Mutating a minibinder against a Leptospira DUF5063 protein

The target is a DUF5063 domain-containing protein from Leptospira.

Target sequence: MSIIVDSSTSHFPEIKSFVEAVRQYCKMIESIDNQKELCTFLRQVAASIAHLYTCAFDLPEISLQYKFTKVISKSGEYEKSLSSLLGSYNFYNISLAPLDLTQPELAIGALSDDLGELYSDLKSALDCFDRRELSYVEHSLWSWKFGFETHWGEHLTNALQHIHFLLFDQYV

Starting minibinder: MSLLEKFIMKFIEELIEELKELAEAGGLTFDDAKEIFLEWHEELRKAGASDESLRIFEERFKKVVRQYGFYR

All structures here are computed models, and every effect on binding is a prediction drawn from them, not a measurement.

The starting binder is our initial reference, and the first design mutates it with Glu35Asp, Phe37His, His41Asn and Tyr71Glu. In the reference, Glu35 grazes the target's Lys70, Phe37 rests on its Leu64, Trp142 and Phe146, and His41 on its Leu64. The loop residue Tyr71 lies against target Ile94, Glu154 and His155 and hydrogen-bonds to His155 and Asn158. The design ranks about level, and the reference stays. Asp35 forms a salt bridge with target Lys70, but His37 keeps only Trp142, Asn41 hardly reaches Leu64, and Glu71 has no lasting partner. The gain may offset the losses, or these contacts may matter little.

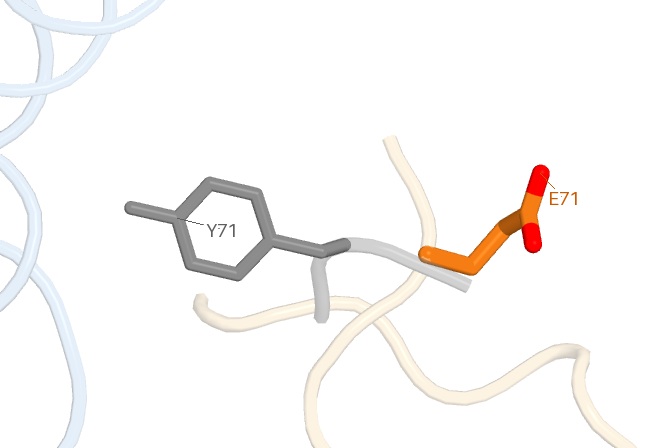
Tyr71Glu, with the old binder laid onto the new pose and no target residue near enough to draw; close-ups show old side chains in gray, new ones in orange and target residues in blue. Here and below, any dashes link polar atoms that lie close in one sampled model; the text counts only contacts that most of the models share.

Next comes Lys62His, in the binder's third helix. Lys62 lies along the target's Phe146, Glu149 and Thr150 and forms a salt bridge with Glu149. The modelled interaction gets much weaker, and the mutation is dropped. His62 touches the same residues but makes no salt bridge, and the binder also loses its His41 contact with target Leu64 and its Glu58 hydrogen bond to target Trp142. Histidine is shorter and mostly uncharged, so it probably cannot supply lysine's combination of packing and charge pairing.

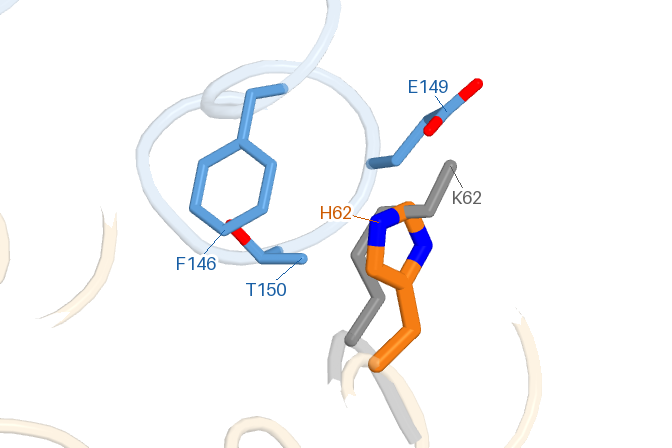
Lys62His beside target Phe146, Glu149 and Thr150.

The following design combines Lys62Pro, Val65Ile and Tyr71Arg. Lys62 and Tyr71 start with the contacts just described, and Val65 sits on the target's Thr150. This design ranks worse and is set aside. The binder shifts on the target: Pro62 retains only Phe146, Ile65 still meets Thr150, and Arg71 finds no steady partner. Proline removes the salt bridge and tends to disturb helices, which makes it a plausible cause, although the mutations are not separated.

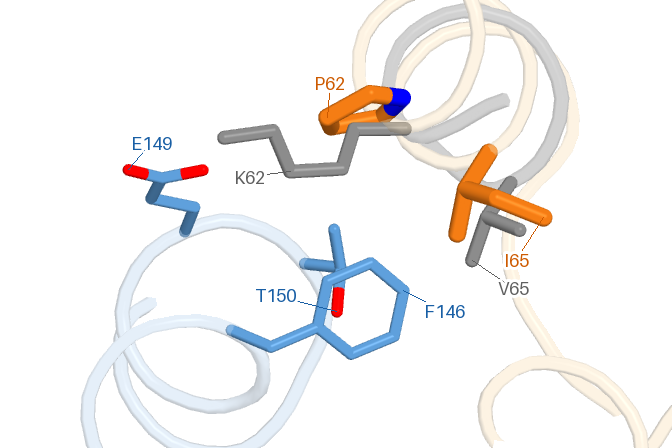
Lys62Pro and Val65Ile with target Phe146, Glu149 and Thr150.

Now consider Glu42Phe, in the binder's second helix, where the glutamate makes no lasting contact with the target. The design comes out far ahead in the prediction and becomes the reference. Phe42 lies against a target loop, touching Leu64, Gln65, Tyr66 and Lys67. The likely reason is that its ring covers nonpolar surface that a charged, water-loving glutamate leaves unused. The gain comes even though binder Tyr71 loses its hold on the target.

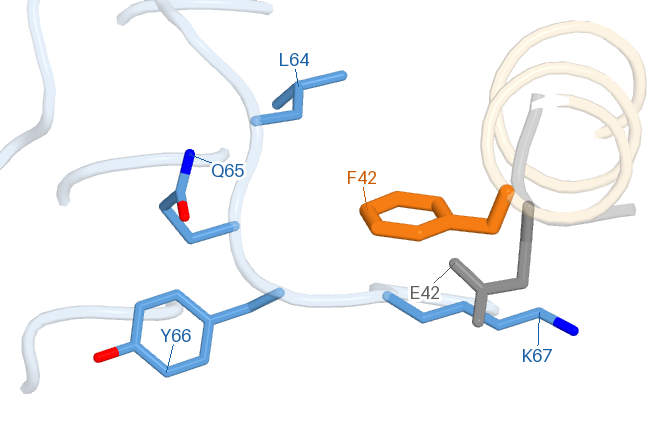
Glu42Phe and the target loop residues Leu64, Gln65, Tyr66 and Lys67.

Asp51Glu lengthens an acidic side chain in the binder's third helix that has no steady target contact. The mutation is predicted to be harmless but no help, so Asp51 stays. Glu51 only brushes the target's Ser63, presumably too lightly to matter.

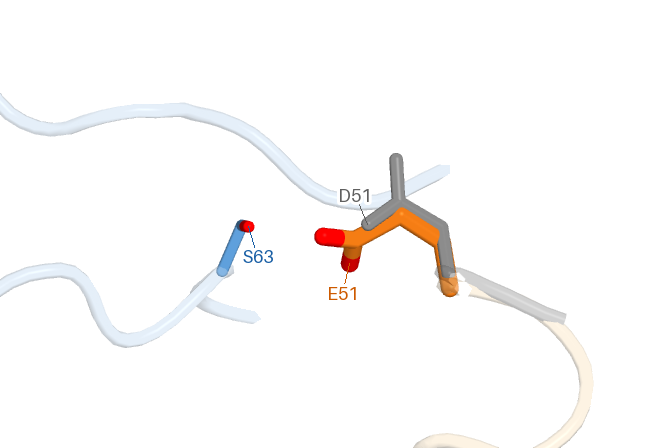
Asp51Glu near target Ser63.

Phe30His changes a ring in the binder's second helix that packs against the target's Asp121, Phe146, Gly147 and His151. The ranking is essentially unchanged, and the reference keeps Phe30. His30 holds on to Phe146 and His151, gives up Asp121 and Gly147, and adds a hydrogen bond to target Thr150. A smaller, polar ring seems to trade some packing for a hydrogen bond of similar worth.

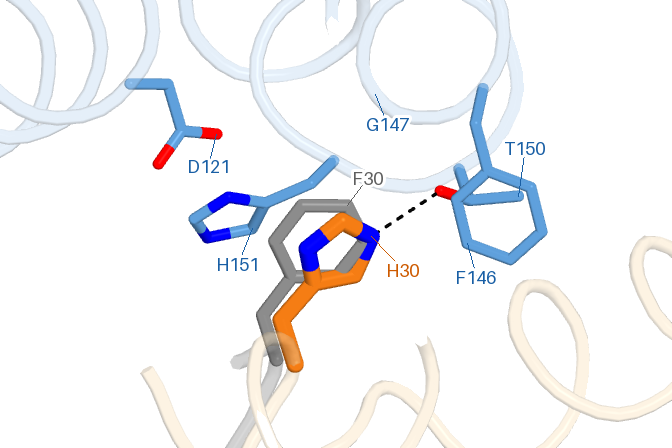
Phe30His among target Asp121, Phe146, Gly147, Thr150 and His151.

Another design brings together Lys62Leu, Arg66His and Arg72Phe. In the reference, Lys62 bridges to the target's Glu149, Arg66 rests on its Glu149 and Thr150, and the terminal Arg72 lies against its Glu117. The design ranks much worse and is discarded. The model cannot place this binder reliably, so there are no new contacts to interpret. Each mutation removes a positive charge beside a target glutamate, which may explain the result, but we cannot apportion the blame.

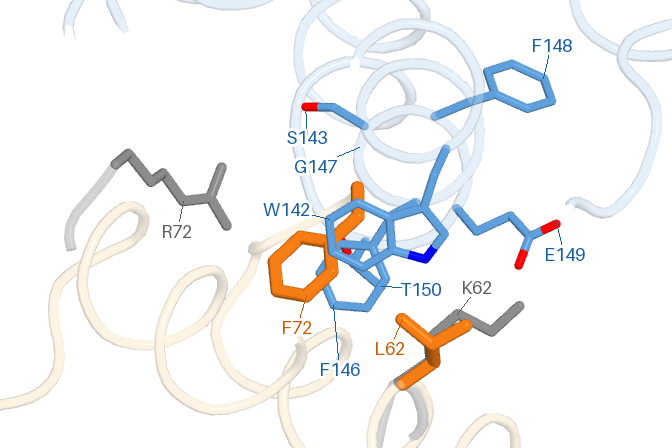
Lys62Leu and Arg72Phe, with the variant laid onto the earlier design's pose, and target residues including Trp142, Phe146, Glu149 and Thr150.

We turn to Arg45Gln, Arg66Ile, Tyr71Asn and Arg72His. Binder Arg45 hydrogen-bonds to the backbone of target Leu64, Arg66 and Arg72 sit as before, and Tyr71 has no steady partner. The modelled interaction gets weaker, so none is kept. Gln45 preserves the backbone bond, His72 hydrogen-bonds to target Glu117, and Asn71 skims target His151 and His155. However, Ile66 reaches Thr150 without Glu149, and binder Phe42 loses target Gln65. Those losses, or the removal of positive charge near an acidic surface, could be responsible.

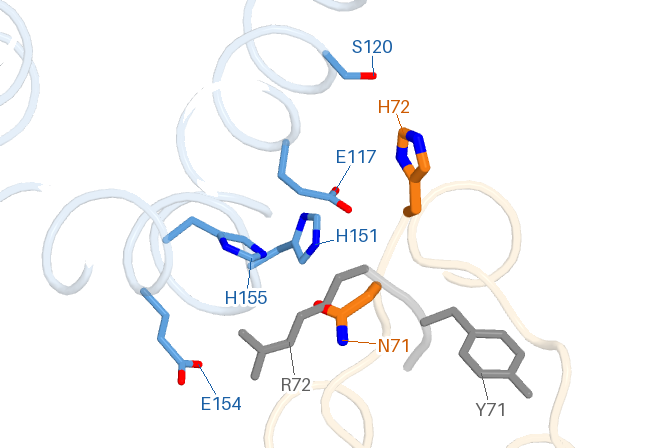
Arg72His and Tyr71Asn with target Glu117, Ser120, His151, Glu154 and His155.

The next mutations are Phe30Asn, Leu38Ile, Phe42Tyr and Arg72Tyr. On the target, Phe30 covers the patch around Phe146 and His151, Leu38 touches Trp142, Phe42 spans Leu64 to Lys67, and Arg72 meets Glu117. This design comes out behind in the prediction, leaving the reference in place. Asn30 hydrogen-bonds to Thr150 and touches His151 but loses Phe146. Ile38 keeps Trp142 and adds Lys67, while Tyr42 touches only Lys67 and Tyr72 has no stable contact. Reduced packing at binder positions 30 and 42 is a reasonable explanation, though neither mutation is tested alone.

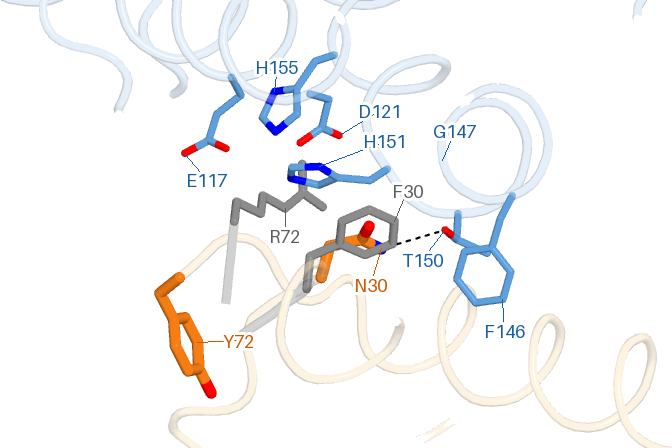
Phe30Asn and Arg72Tyr with target residues including Glu117, Asp121, Phe146, Thr150 and His151.

Glu35Asp now returns alongside Tyr71Gln and Arg72Asn. Beforehand, Glu35 grazes the target's Lys70, Tyr71 is unengaged, and Arg72 leans on the target's Glu117. The modelled interaction gets stronger, and all three mutations enter the reference. Asp35 again forms a salt bridge with target Lys70, Gln71 hydrogen-bonds to target His155, and Asn72 hydrogen-bonds to target Asp121. These polar side chains appear to fit the edge of the site better, but the credit belongs to the group.

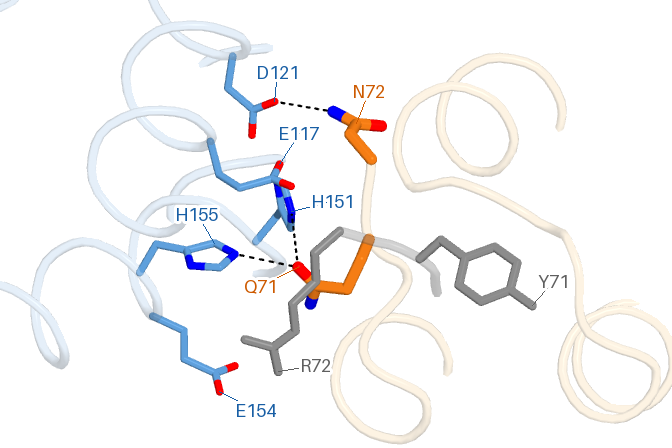
Arg72Asn and Tyr71Gln with target Glu117, Asp121, His151, Glu154 and His155.

Take next Asp31Asn, Arg45Pro and Phe70Met. Binder Asp31 sits near the like-charged target Asp121, Arg45 bonds to the backbone of target Leu64, and the loop residue Phe70 lightly touches target His151. Together the mutations are predicted to be very harmful, and they are dropped. Asn31 removes the charge repulsion and skims target Ser73, and the Met70 backbone hydrogen-bonds to His151. Pro45, however, loses the target, and binder His41 and Glu58 let go of target Leu64 and Trp142. Proline may distort the second helix as well as remove a hydrogen bond, though the other mutations could contribute.

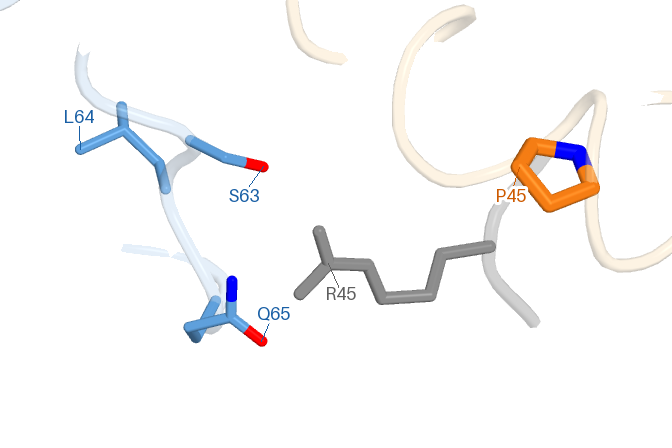
Arg45Pro beside target Ser63, Leu64 and Gln65.

Phe30Gln is tested alone, replacing the binder ring that lies on target Asp121, Phe146, Gly147 and His151. The design falls far behind in the prediction, so Phe30 remains. Gln30 hydrogen-bonds to target Thr150 and touches His151, but leaves Phe146, and binder Gln71 loses its bond to target His155. Histidine makes the Thr150 bond too, yet stays on Phe146 at no predicted cost. The comparison suggests that this hydrogen bond cannot replace packing on Phe146.

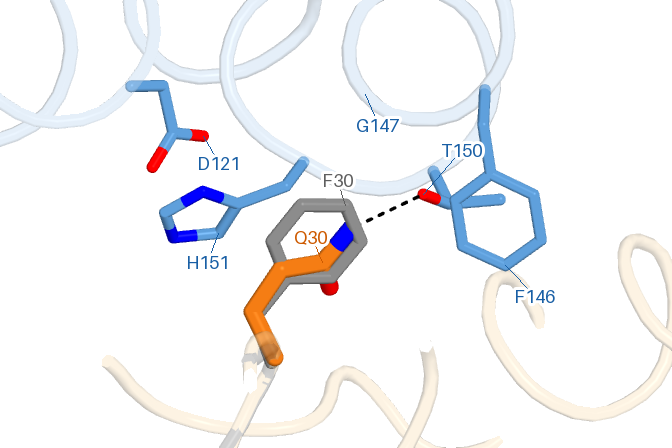
Phe30Gln with target Asp121, Phe146, Gly147, Thr150 and His151.

A further design carries Phe30Met, Asp31Gly, Leu38Phe and Lys62Arg. Phe30 starts on its usual patch, Asp31 near target Asp121, Leu38 on target Trp142, and Lys62 along target Phe146, Glu149 and Thr150. It ranks far worse, and the reference stands. Met30 keeps Phe146 and His151, Gly31 makes no steady contact, and Phe38 adds target Leu64 and His139. Arg62 preserves the Glu149 salt bridge but leaves Phe146, while binder Lys34 loses a hydrogen bond to target Ser143. Those losses may matter, as may glycine's tendency to loosen a helix. The added contacts, including a salt bridge from binder Arg66 to target Glu154, do not compensate.

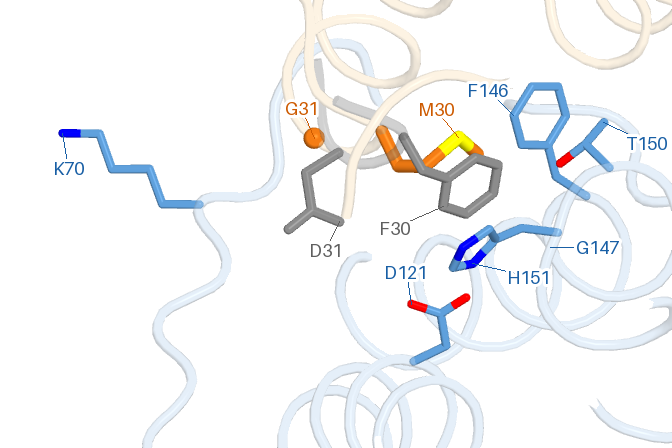
Phe30Met and Asp31Gly with target Lys70, Asp121, Phe146, Gly147, Thr150 and His151.

Lys62Arg appears again with Phe30Trp, Glu58Met and Arg66His. Besides the familiar contacts of Phe30 and Lys62, binder Glu58 hydrogen-bonds to target Trp142 while lying near target Glu61, and Arg66 packs against target Glu149 and Thr150. The modelled interaction becomes much weaker, and nothing is carried forward. Trp30 keeps all of phenylalanine's partners and adds a bond to Thr150, so its contacts do not explain the drop. Met58 loses the Trp142 bond, His66 makes only glancing contacts, and Arg62 again keeps the salt bridge without Phe146. A poorer fit along the binder's third helix is the likelier cause.

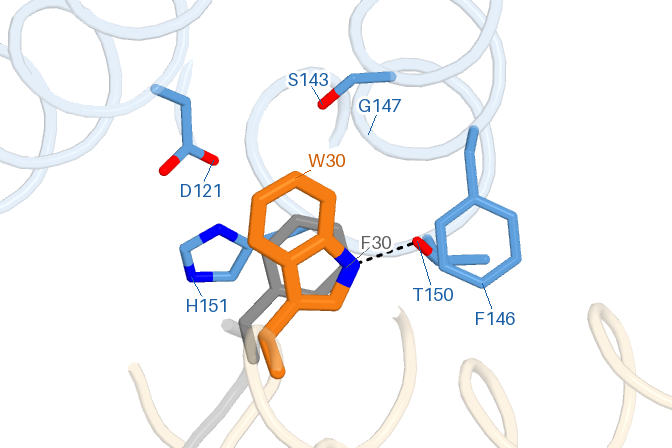
Phe30Trp with target Asp121, Ser143, Phe146, Gly147, Thr150 and His151.

Now we combine Leu15Lys, Phe30His, Leu38Val and Phe70Leu. Leu15, in the binder's first helix, has no steady target contact. Phe30 occupies the patch around target Phe146, Leu38 touches target Trp142, and Phe70 brushes target His151. The design ranks better and becomes the reference. His30 packs against Phe146, Thr150 and His151 and hydrogen-bonds to Thr150, while Lys15, Val38 and Leu70 behave much like their predecessors. Binder Arg45 gains a bond to target Ser63, and Asn72 loses its bond to Asp121. Since Phe30His alone is neutral in an earlier reference, these contacts do not clearly explain the gain.

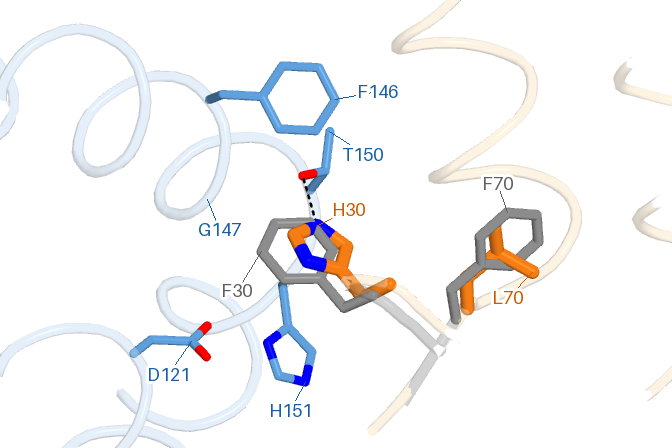
Phe30His and Phe70Leu with target Asp121, Phe146, Gly147, Thr150 and His151.

This design is the best overall. It ranks far better than the start, has a confidently predicted interface, and carries Leu15Lys, Phe30His, Glu35Asp, Leu38Val, Glu42Phe, Phe70Leu, Tyr71Gln and Arg72Asn.

Final minibinder: MSLLEKFIMKFIEEKIEELKELAEAGGLTHDDAKDIFVEWHFELRKAGASDESLRIFEERFKKVVRQYGLQN

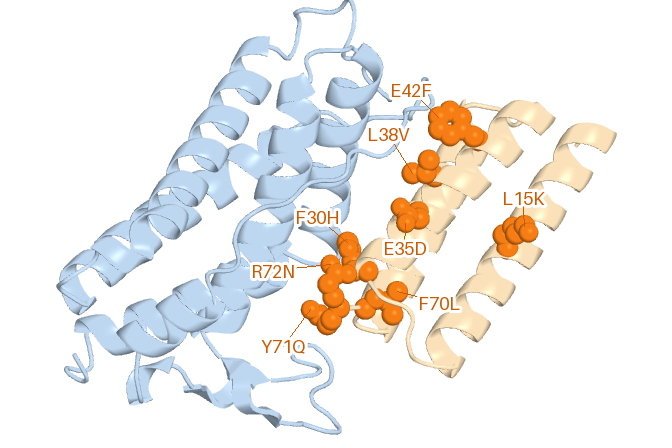
The final complex, with the target in pale blue, the binder in pale orange and side chains that differ from the start as orange spheres.

The predictions favor a binder whose second and third helices cover the target's Trp142, Phe146 and Thr150 and reach its Leu64 to Lys67 loop. The clearest preferences are phenylalanine at binder position 42 against that loop, lysine at 62 to touch Phe146 while pairing with Glu149, and phenylalanine or histidine at 30 against Phe146 and His151. Binder Lys34, Phe37, Val38, His41, Phe61 and Val65 complete the packing. With less direct evidence, the predictions also favor Arg45 and Glu58 for their hydrogen bonds, Arg66 beside target Glu149, Asp35 opposite target Lys70, and Gln71 near target His155. They argue against glutamine at binder position 30 and histidine at 62. From combined mutations only, they also caution against other replacements of Lys62, even arginine, and against proline or glycine within the contacting helices.